Engineer: The target is a PaaI family thioesterase from Bacillales: MKTDTDYLDWLKDHFESSPYWKTLGISFHSLEKGDVCVKLVVTEKVKNINNTLHGGAIVSLLDVAISSTLRSLQPELVTTVSLTTNFINPAKLGKTVYATANVVSSKSRIQYVESEVLDEDGLIIANAVGVFSLIKKKD

The starting binder is a nanobody: DVQLVESGGGVVQPGGSLRLSCVASGYTSVLYVVGWYRQAPGKEREKVAHIFRAGFTDYADSAKGRFTISRDESKNTVYLQMNSLRPEDTAAYYCRATELVSGNVYWGQGTLVTVSS

Co-folded model of the target and the binder:
């Protein structure tokens, strides 16, 4: 990539054009190197029977916040090794939720990460800790 | 109109301590991440520490074990406790915050920290 801005522009399109992001309605709220926020609206497609955001969609948003944060820091592909999630408060139909992540520690390819999902009022919907691995290109 | 006002900077001897404060006002939604950055003469601005809404914290390697970021929700204030200060910590320290709904990033005007004998 020629500049960080050029890479982040490419990364935005790369992730937002993904079939899974489109299926769930995930988009970037903001995207800067190491400072990423993703969002989704709780639509009929992602709700559970009680009209709140499905737990699977919450886990997906946490995972995506982490992977996109790592990809904003460096171009290597990432893979999820583990993601331990606490579901704290429901997110109701029609609300927008936001997810962010940070890297706690980086040991070569192994990335120790944290993530959280908030509603529009800053209520904590879920949080997670995880281990992700960078996939190094072969020479 | 979000405003971040830093205070607590000053001149200290090596090994000393300072506590920086960042008071936030004027936001229409929550500030989901608040942090401290610093810029030493001739250097680029660098992250020192962040605190997230859930209480997660993140530190630059140079700050780990010496600096502690914390939040007092009742005062809309984020603190940076800086212990065991070194001459290399001399910099202008800036508060940075991201407002949740707008996604906008805001900076304070900075507070100067000088560590010298």
């Amino acid at each position: 990539m020629k500049t960080d801005t050029d890479y982040l522009d490419w990364l935005k399109d790369h992730f937002e054009s993904s079939p899974y992001w489109k299926t769930l309605g995930i988009s970037f709220h903001s995207l800067e190197k190491g400072d990423v926020c993703v969002k989704l609206v709780v639509t009929e497609k992602v709700k559970n029977i009680n009209n709140t955001l499905h737990g699977g969609a919450i886990v997906s948003l946490l995972d995506v916040a982490i992977s996109s944060t790592l990809r904003s820091l460096q171009p290597e592909l990432v893979t999820t090794v583990s993601l331990t999630t606490n579901f704290i408060n429901p997110a109701k139909l029609g609300k927008t939720v936001y997810a962010t992540a940070n890297v706690v520690s980086s040991k070569s390819r192994i990335q120790y990460v944290e993530s959280e999902v908030l509603d529009e009022d800053g209520l904590i919907i879920a949080n997670a800790v995880g281990v992700f691995s960078l996939i190094k290109k072969k020479d | 109109d979000v405003q971040l006002v830093e205070s607590g900077g000053g001149v200290v001897q090596p090994g000393g301590s300072l506590r920086l404060s960042c008071v936030a006002s004027g936001y229409t939604s929550v500030l989901y991440v608040v942090g401290w950055y610093r810029q030493a003469p001739g250097k680029e601005r660098e992250k020192v520490a962040h605190i997230f809404r859930a209480g997660f914290t993140d530190y630059a390697d140079s700050a780990k074990g010496r600096f502690t970021i914390s939040r007092d929700e009742s005062k809309n204030t984020v603190y940076l406790q800086m212990n065991s200060l070194r001459p290399e910590d001399t910099a202008a320290y800036y508060c940075r915050a991201t407002e949740l709904v707008s996604g906008n990033v805001y900076w304070g005007q900075g507070t100067l920290v000088t560590v010298s004998s």

Where do they meet?

Analyst: Mostly on the target's strands, which present acidic Glu32, Asp35 and Glu116, polar His29 and Asn102, and hydrophobic Tyr98, Leu118 and Ile124. All three binder CDR loops take part. Numbering is sequential along each chain, not an antibody scheme. All structures and binding effects here are computed and would need confirming by experiment. Each mutant is built on and compared with the reference, the best design so far.

Engineer: Does S102L in CDR3 weaken binding?

Analyst: Yes, predicted binding drops sharply. Binder Ser102 only grazes target His29, yet with leucine the nanobody has no reliable placement. That faint contact doesn't explain the loss.

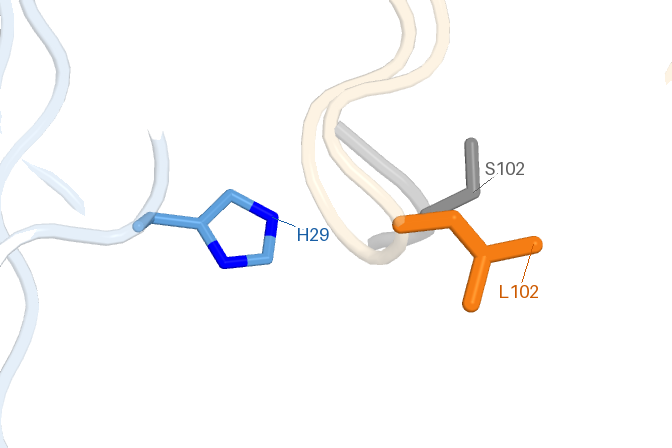
S102L near target His29, overlaid on the reference pose, with the old side chain gray, the new one orange and target residues blue. Here and below, any dashes link polar atoms that lie close in one sampled model; the text counts only contacts that most of the models share.

Engineer: Does Y32R+R96P+V101I compromise recognition?

Analyst: Yes, severely in the prediction. In the reference, binder Tyr32 in CDR1 rests on target Cys37 and Thr100, while CDR3's Arg96 forms salt bridges with target Glu32 and Asp35. Binder Val101 is peripheral. The mutant has no dependable pose. Losing the charge pairs is a plausible cause, but no substitution is isolated.

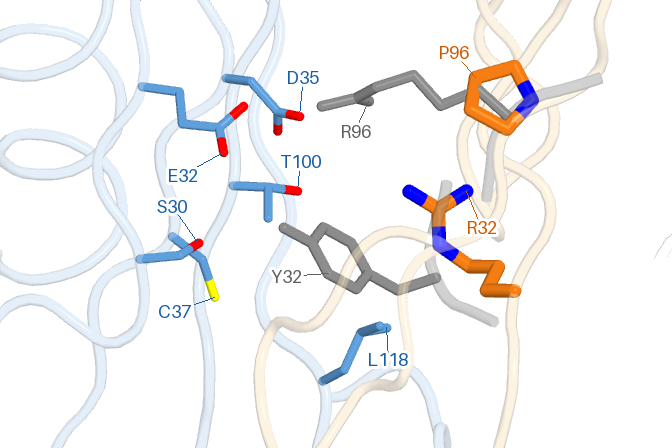
Y32R and R96P overlaid on the reference pose, near target Glu32, Asp35, Cys37 and Thr100.

Engineer: Verdict on R53I in CDR2?

Analyst: Predicted to be beneficial, so it joins the reference. Isoleucine gives up arginine's hydrogen bond to the target's Gly122 backbone, keeps the backbone bond to Glu116 and the packing on Leu118, and adds target Ile124. A branched hydrocarbon probably suits that hydrophobic pair better.

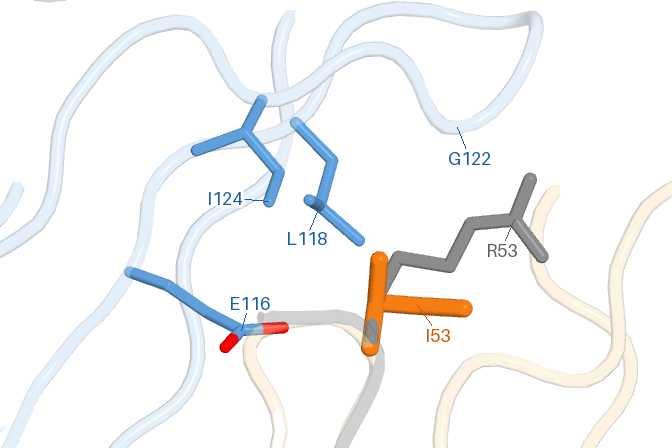
R53I with target Glu116, Leu118, Gly122 and Ile124.

Engineer: Is the CDR3 mutant L100N a tighter or looser binder?

Analyst: Far looser, by prediction. Binder Leu100 lies against target Tyr98, Leu118 and Glu120, its backbone bonded to His29. Asparagine yields no convincing pose, perhaps because a polar amide covers this largely oily patch poorly.

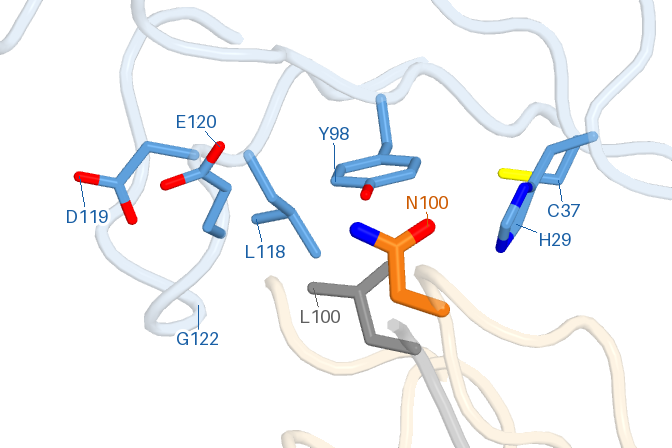
L100N overlaid on the reference pose, near target His29, Tyr98, Leu118 and Glu120.

Engineer: Does T98K in CDR3 weaken binding?

Analyst: No, it strengthens predicted binding and is carried forward. Threonine scarcely reaches target Asp35. Lysine packs against it, forms a salt bridge with it and hydrogen-bonds to target Ser30. Its length and positive charge appear to complement this acidic spot.

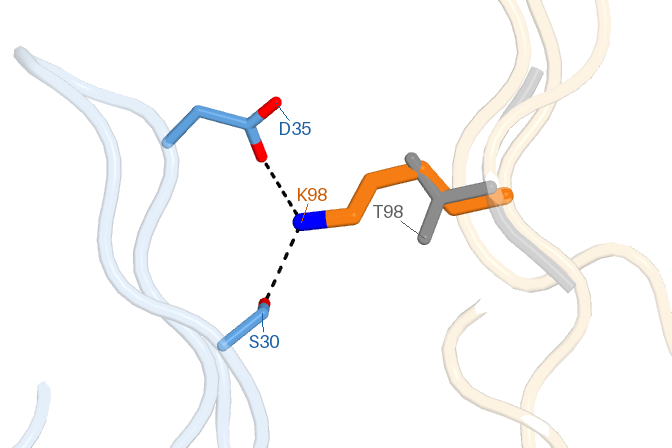
T98K with target Ser30 and Asp35.

Engineer: Does F52M in CDR2 compromise recognition?

Analyst: No, modelled recognition is about the same, and the reference stands. Phenylalanine contacts target Thr100 and Asn102; flexible methionine also reaches Ala101 and Glu116. Binder His50 gains a hydrogen bond and packing with target Asn102, while binder Asp58 loses its contact there. The extra contacts bring no clear advantage.

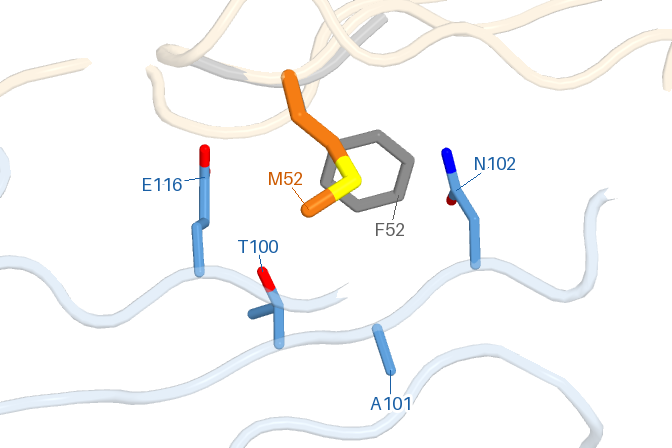
F52M with target Thr100, Ala101, Asn102 and Glu116.

Engineer: Verdict on T28K+F52M+D58N?

Analyst: Beneficial as computed, and all three enter the reference. Binder Met52 again spreads its contacts, and His50 bonds to target Asn102. CDR2 position 58 trades packing on that asparagine for a hydrogen bond to the target's Val103 backbone. CDR1 position 28 has no lasting contact before or after. Since F52M alone is neutral, the gain probably needs another substitution, plausibly D58N, though that isn't isolated.

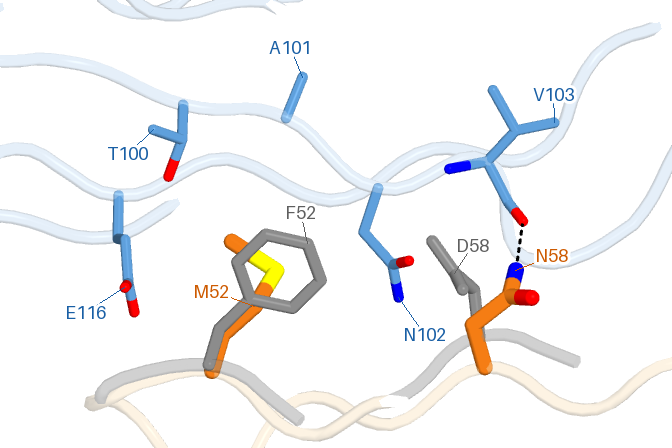
F52M and D58N with target Thr100, Ala101, Asn102, Val103 and Glu116.

Engineer: Is F56W in CDR2 tighter or looser?

Analyst: Looser, in the prediction. Both rings lie on target Glu114, Ser115 and Asn127, and binder Asn58 gains a hydrogen bond to target Asn102. The larger ring finds no new partner, but the contacts leave the decline unexplained.

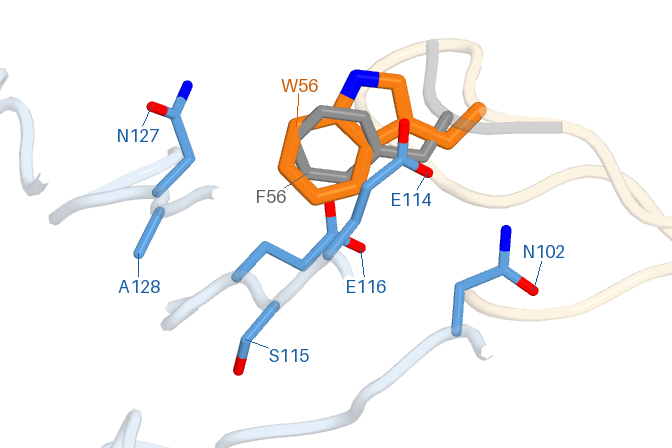
F56W with target Glu114, Ser115 and Asn127.

Engineer: Does G103A in CDR3 weaken binding?

Analyst: No, predicted binding looks unaffected, so glycine stays. The added methyl turns a glancing contact with target His29 into packing, without evident benefit.

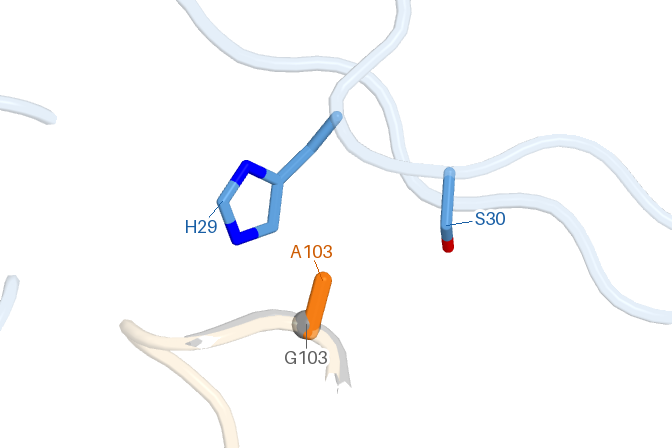
G103A with target His29 and Ser30.

Engineer: Does G103T compromise recognition?

Analyst: No, computed recognition is essentially unchanged, and the reference holds. Threonine packs against target His29 and Ser30, but binder Tyr32 loses target Cys37, and binder Lys98 loses its packing on target Asp35. Gains and losses may cancel.

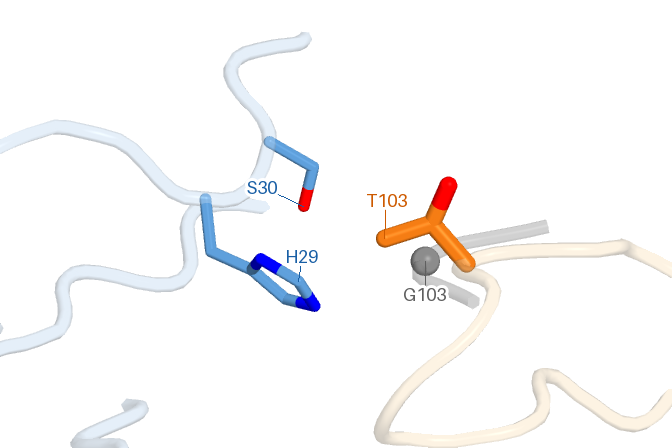
G103T with target His29 and Ser30.

Engineer: Verdict on Y32E?

Analyst: Detrimental to predicted binding. Tyrosine's packing on target Cys37 and Thr100 dwindles to faint contacts. Binder Lys98 also loses packing on target Asp35, although binder Asn58 gains a bond to target Asn102. Glutamate likely fills the space poorly, and its charge may be unwelcome near the target's acids.

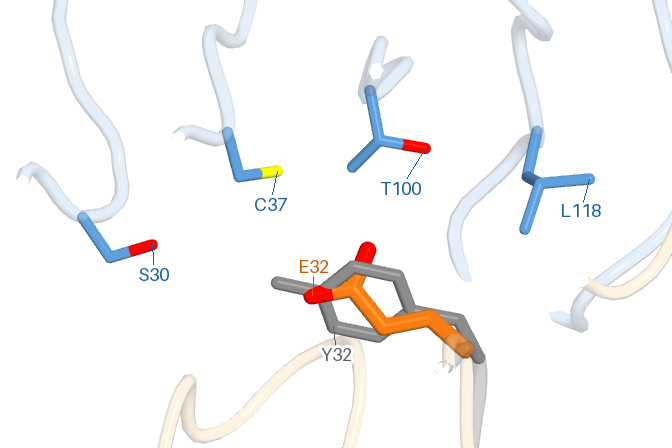
Y32E with target Ser30, Cys37, Thr100 and Leu118.

Engineer: Is A54L in CDR2 tighter or looser than the reference?

Analyst: It is expected to be looser. Leucine keeps alanine's backbone bond and packing with target Glu116 and adds Ile124 and Asn127. However, binder Phe56 loses target Asn127, suggesting that the bulkier residue crowds its neighbour.

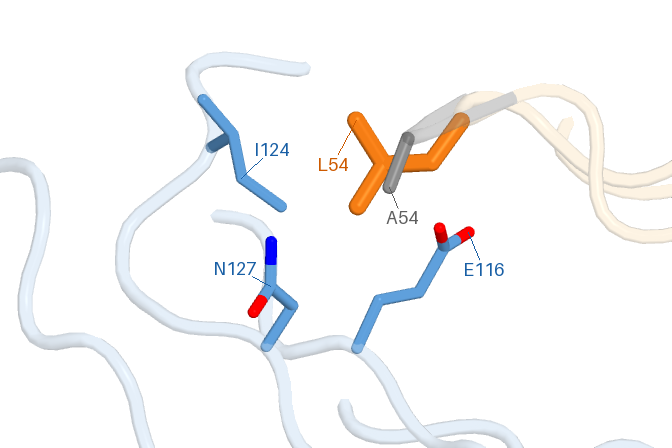
A54L with target Glu116, Ile124 and Asn127.

Engineer: Does H50S+L100V+V101I weaken binding?

Analyst: Yes, predicted binding is much weaker. Binder Ser50 lacks histidine's bond to target Asn102, and the shorter Val100 keeps target Tyr98 but loses Leu118. Binder Thr57's backbone bond to target Asn102 also goes. New contacts, including binder Ile101 on target Glu120, don't compensate. The blame can't be assigned to one substitution.

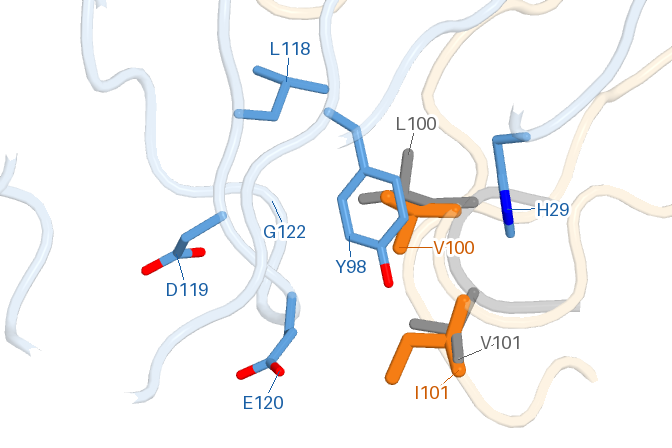
L100V and V101I with target His29, Tyr98, Leu118 and Glu120.

Engineer: Does F56W+K98N+S102E compromise recognition?

Analyst: Yes, modelled recognition suffers. Binder Asn98 hydrogen-bonds to target Asp35 but lacks lysine's salt bridge and its bond to target Ser30. Binder Trp56 and Glu102 keep their predecessors' contacts, while Ile53 loses its backbone bond to target Glu116. F56W is unfavorable alone, so the cost of the lost charge pair is uncertain.

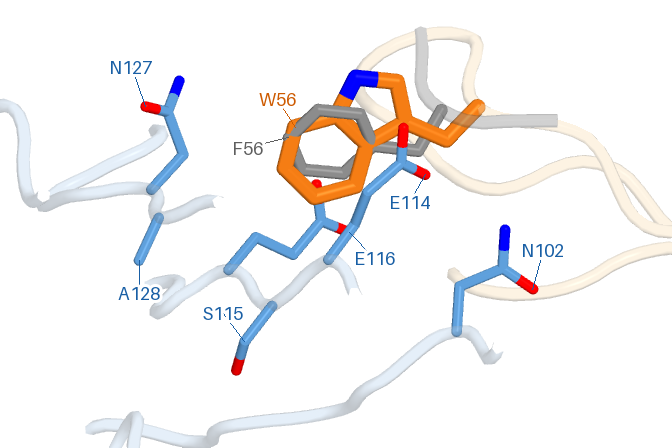
F56W with target Glu114, Ser115, Glu116 and Asn127.

Engineer: Verdict on V101Y in CDR3?

Analyst: Detrimental, as modelled. Tyrosine reaches target Glu120 but forfeits valine's backbone bond to target His29, and binder Leu100 slips off target Leu118. The big ring may shift the loop.

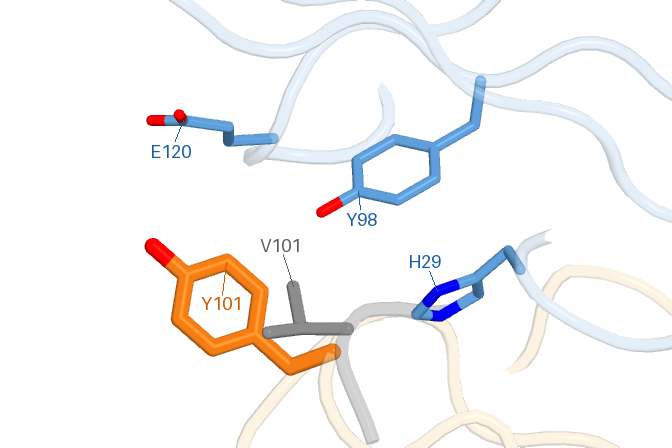
V101Y with target His29, Tyr98 and Glu120.

Engineer: Is H50G+V101I+S102A tighter or looser?

Analyst: Looser, by prediction. Binder Ile101 keeps the backbone bond to target His29 and adds Tyr98 and Glu120, while binder Ala102 loses serine's light touch on that histidine. Binder Gly50 drops the bond to target Asn102, and binder Thr57 and Asn58 lose theirs to target Asn102 and Val103. Removing His50 may loosen this network, though the substitutions aren't separated.

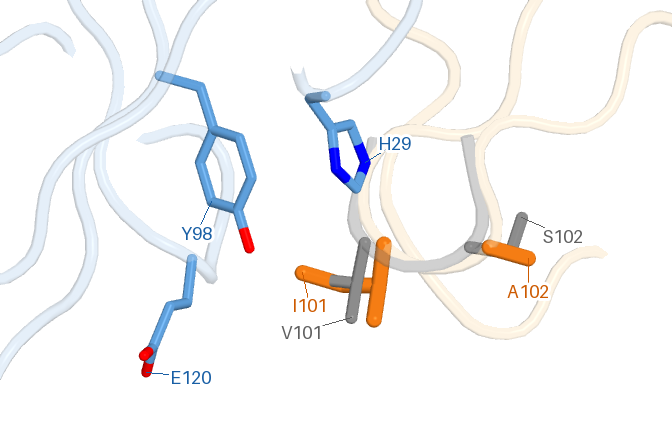
V101I and S102A with target His29, Tyr98 and Glu120.

Engineer: Which design comes out best overall?

Analyst: T28K+F52M+R53I+D58N+T98K, predicted to bind far better than the start, with a confidently modelled interface: DVQLVESGGGVVQPGGSLRLSCVASGYKSVLYVVGWYRQAPGKEREKVAHIMIAGFTNYADSAKGRFTISRDESKNTVYLQMNSLRPEDTAAYYCRAKELVSGNVYWGQGTLVTVSS

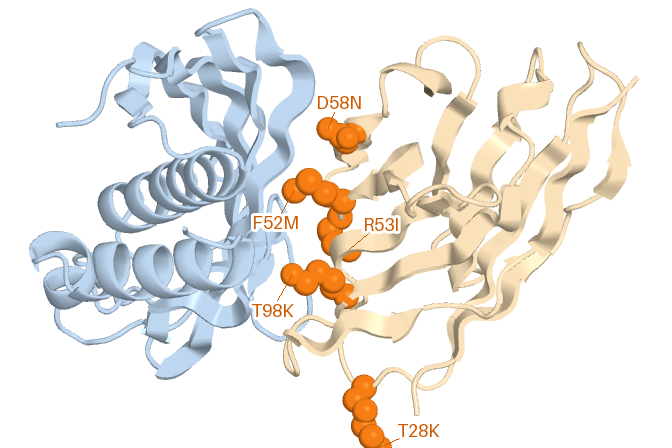
The final complex, with the target pale blue, the binder pale orange and the side chains that differ from the start as orange spheres.

Engineer: What does this target want from a binder?

Analyst: The predictions favor positive side chains at binder positions 96 and 98, facing the target's Glu32 and Asp35 patch. They favor hydrophobic binder Ile53 and Leu100 around target Leu118, and aromatic binder Tyr32 and Phe56 against the strands. Binder His50, Asn58 and the Thr57 backbone supply hydrogen bonds along target Asn102 and Val103, while the backbones of binder residues 53 and 54 hold target Glu116, and those of 100 and 101 hold target His29.

On the binder, position 52 accepts phenylalanine or methionine, and 103 tolerates alanine or threonine. The predictions disfavor glutamate at 32, asparagine at 100, and the bulkier Leu54, Trp56, Tyr101 and Leu102. Mutants that remove His50 or Arg96 also fare poorly, though that evidence comes only from combined substitutions.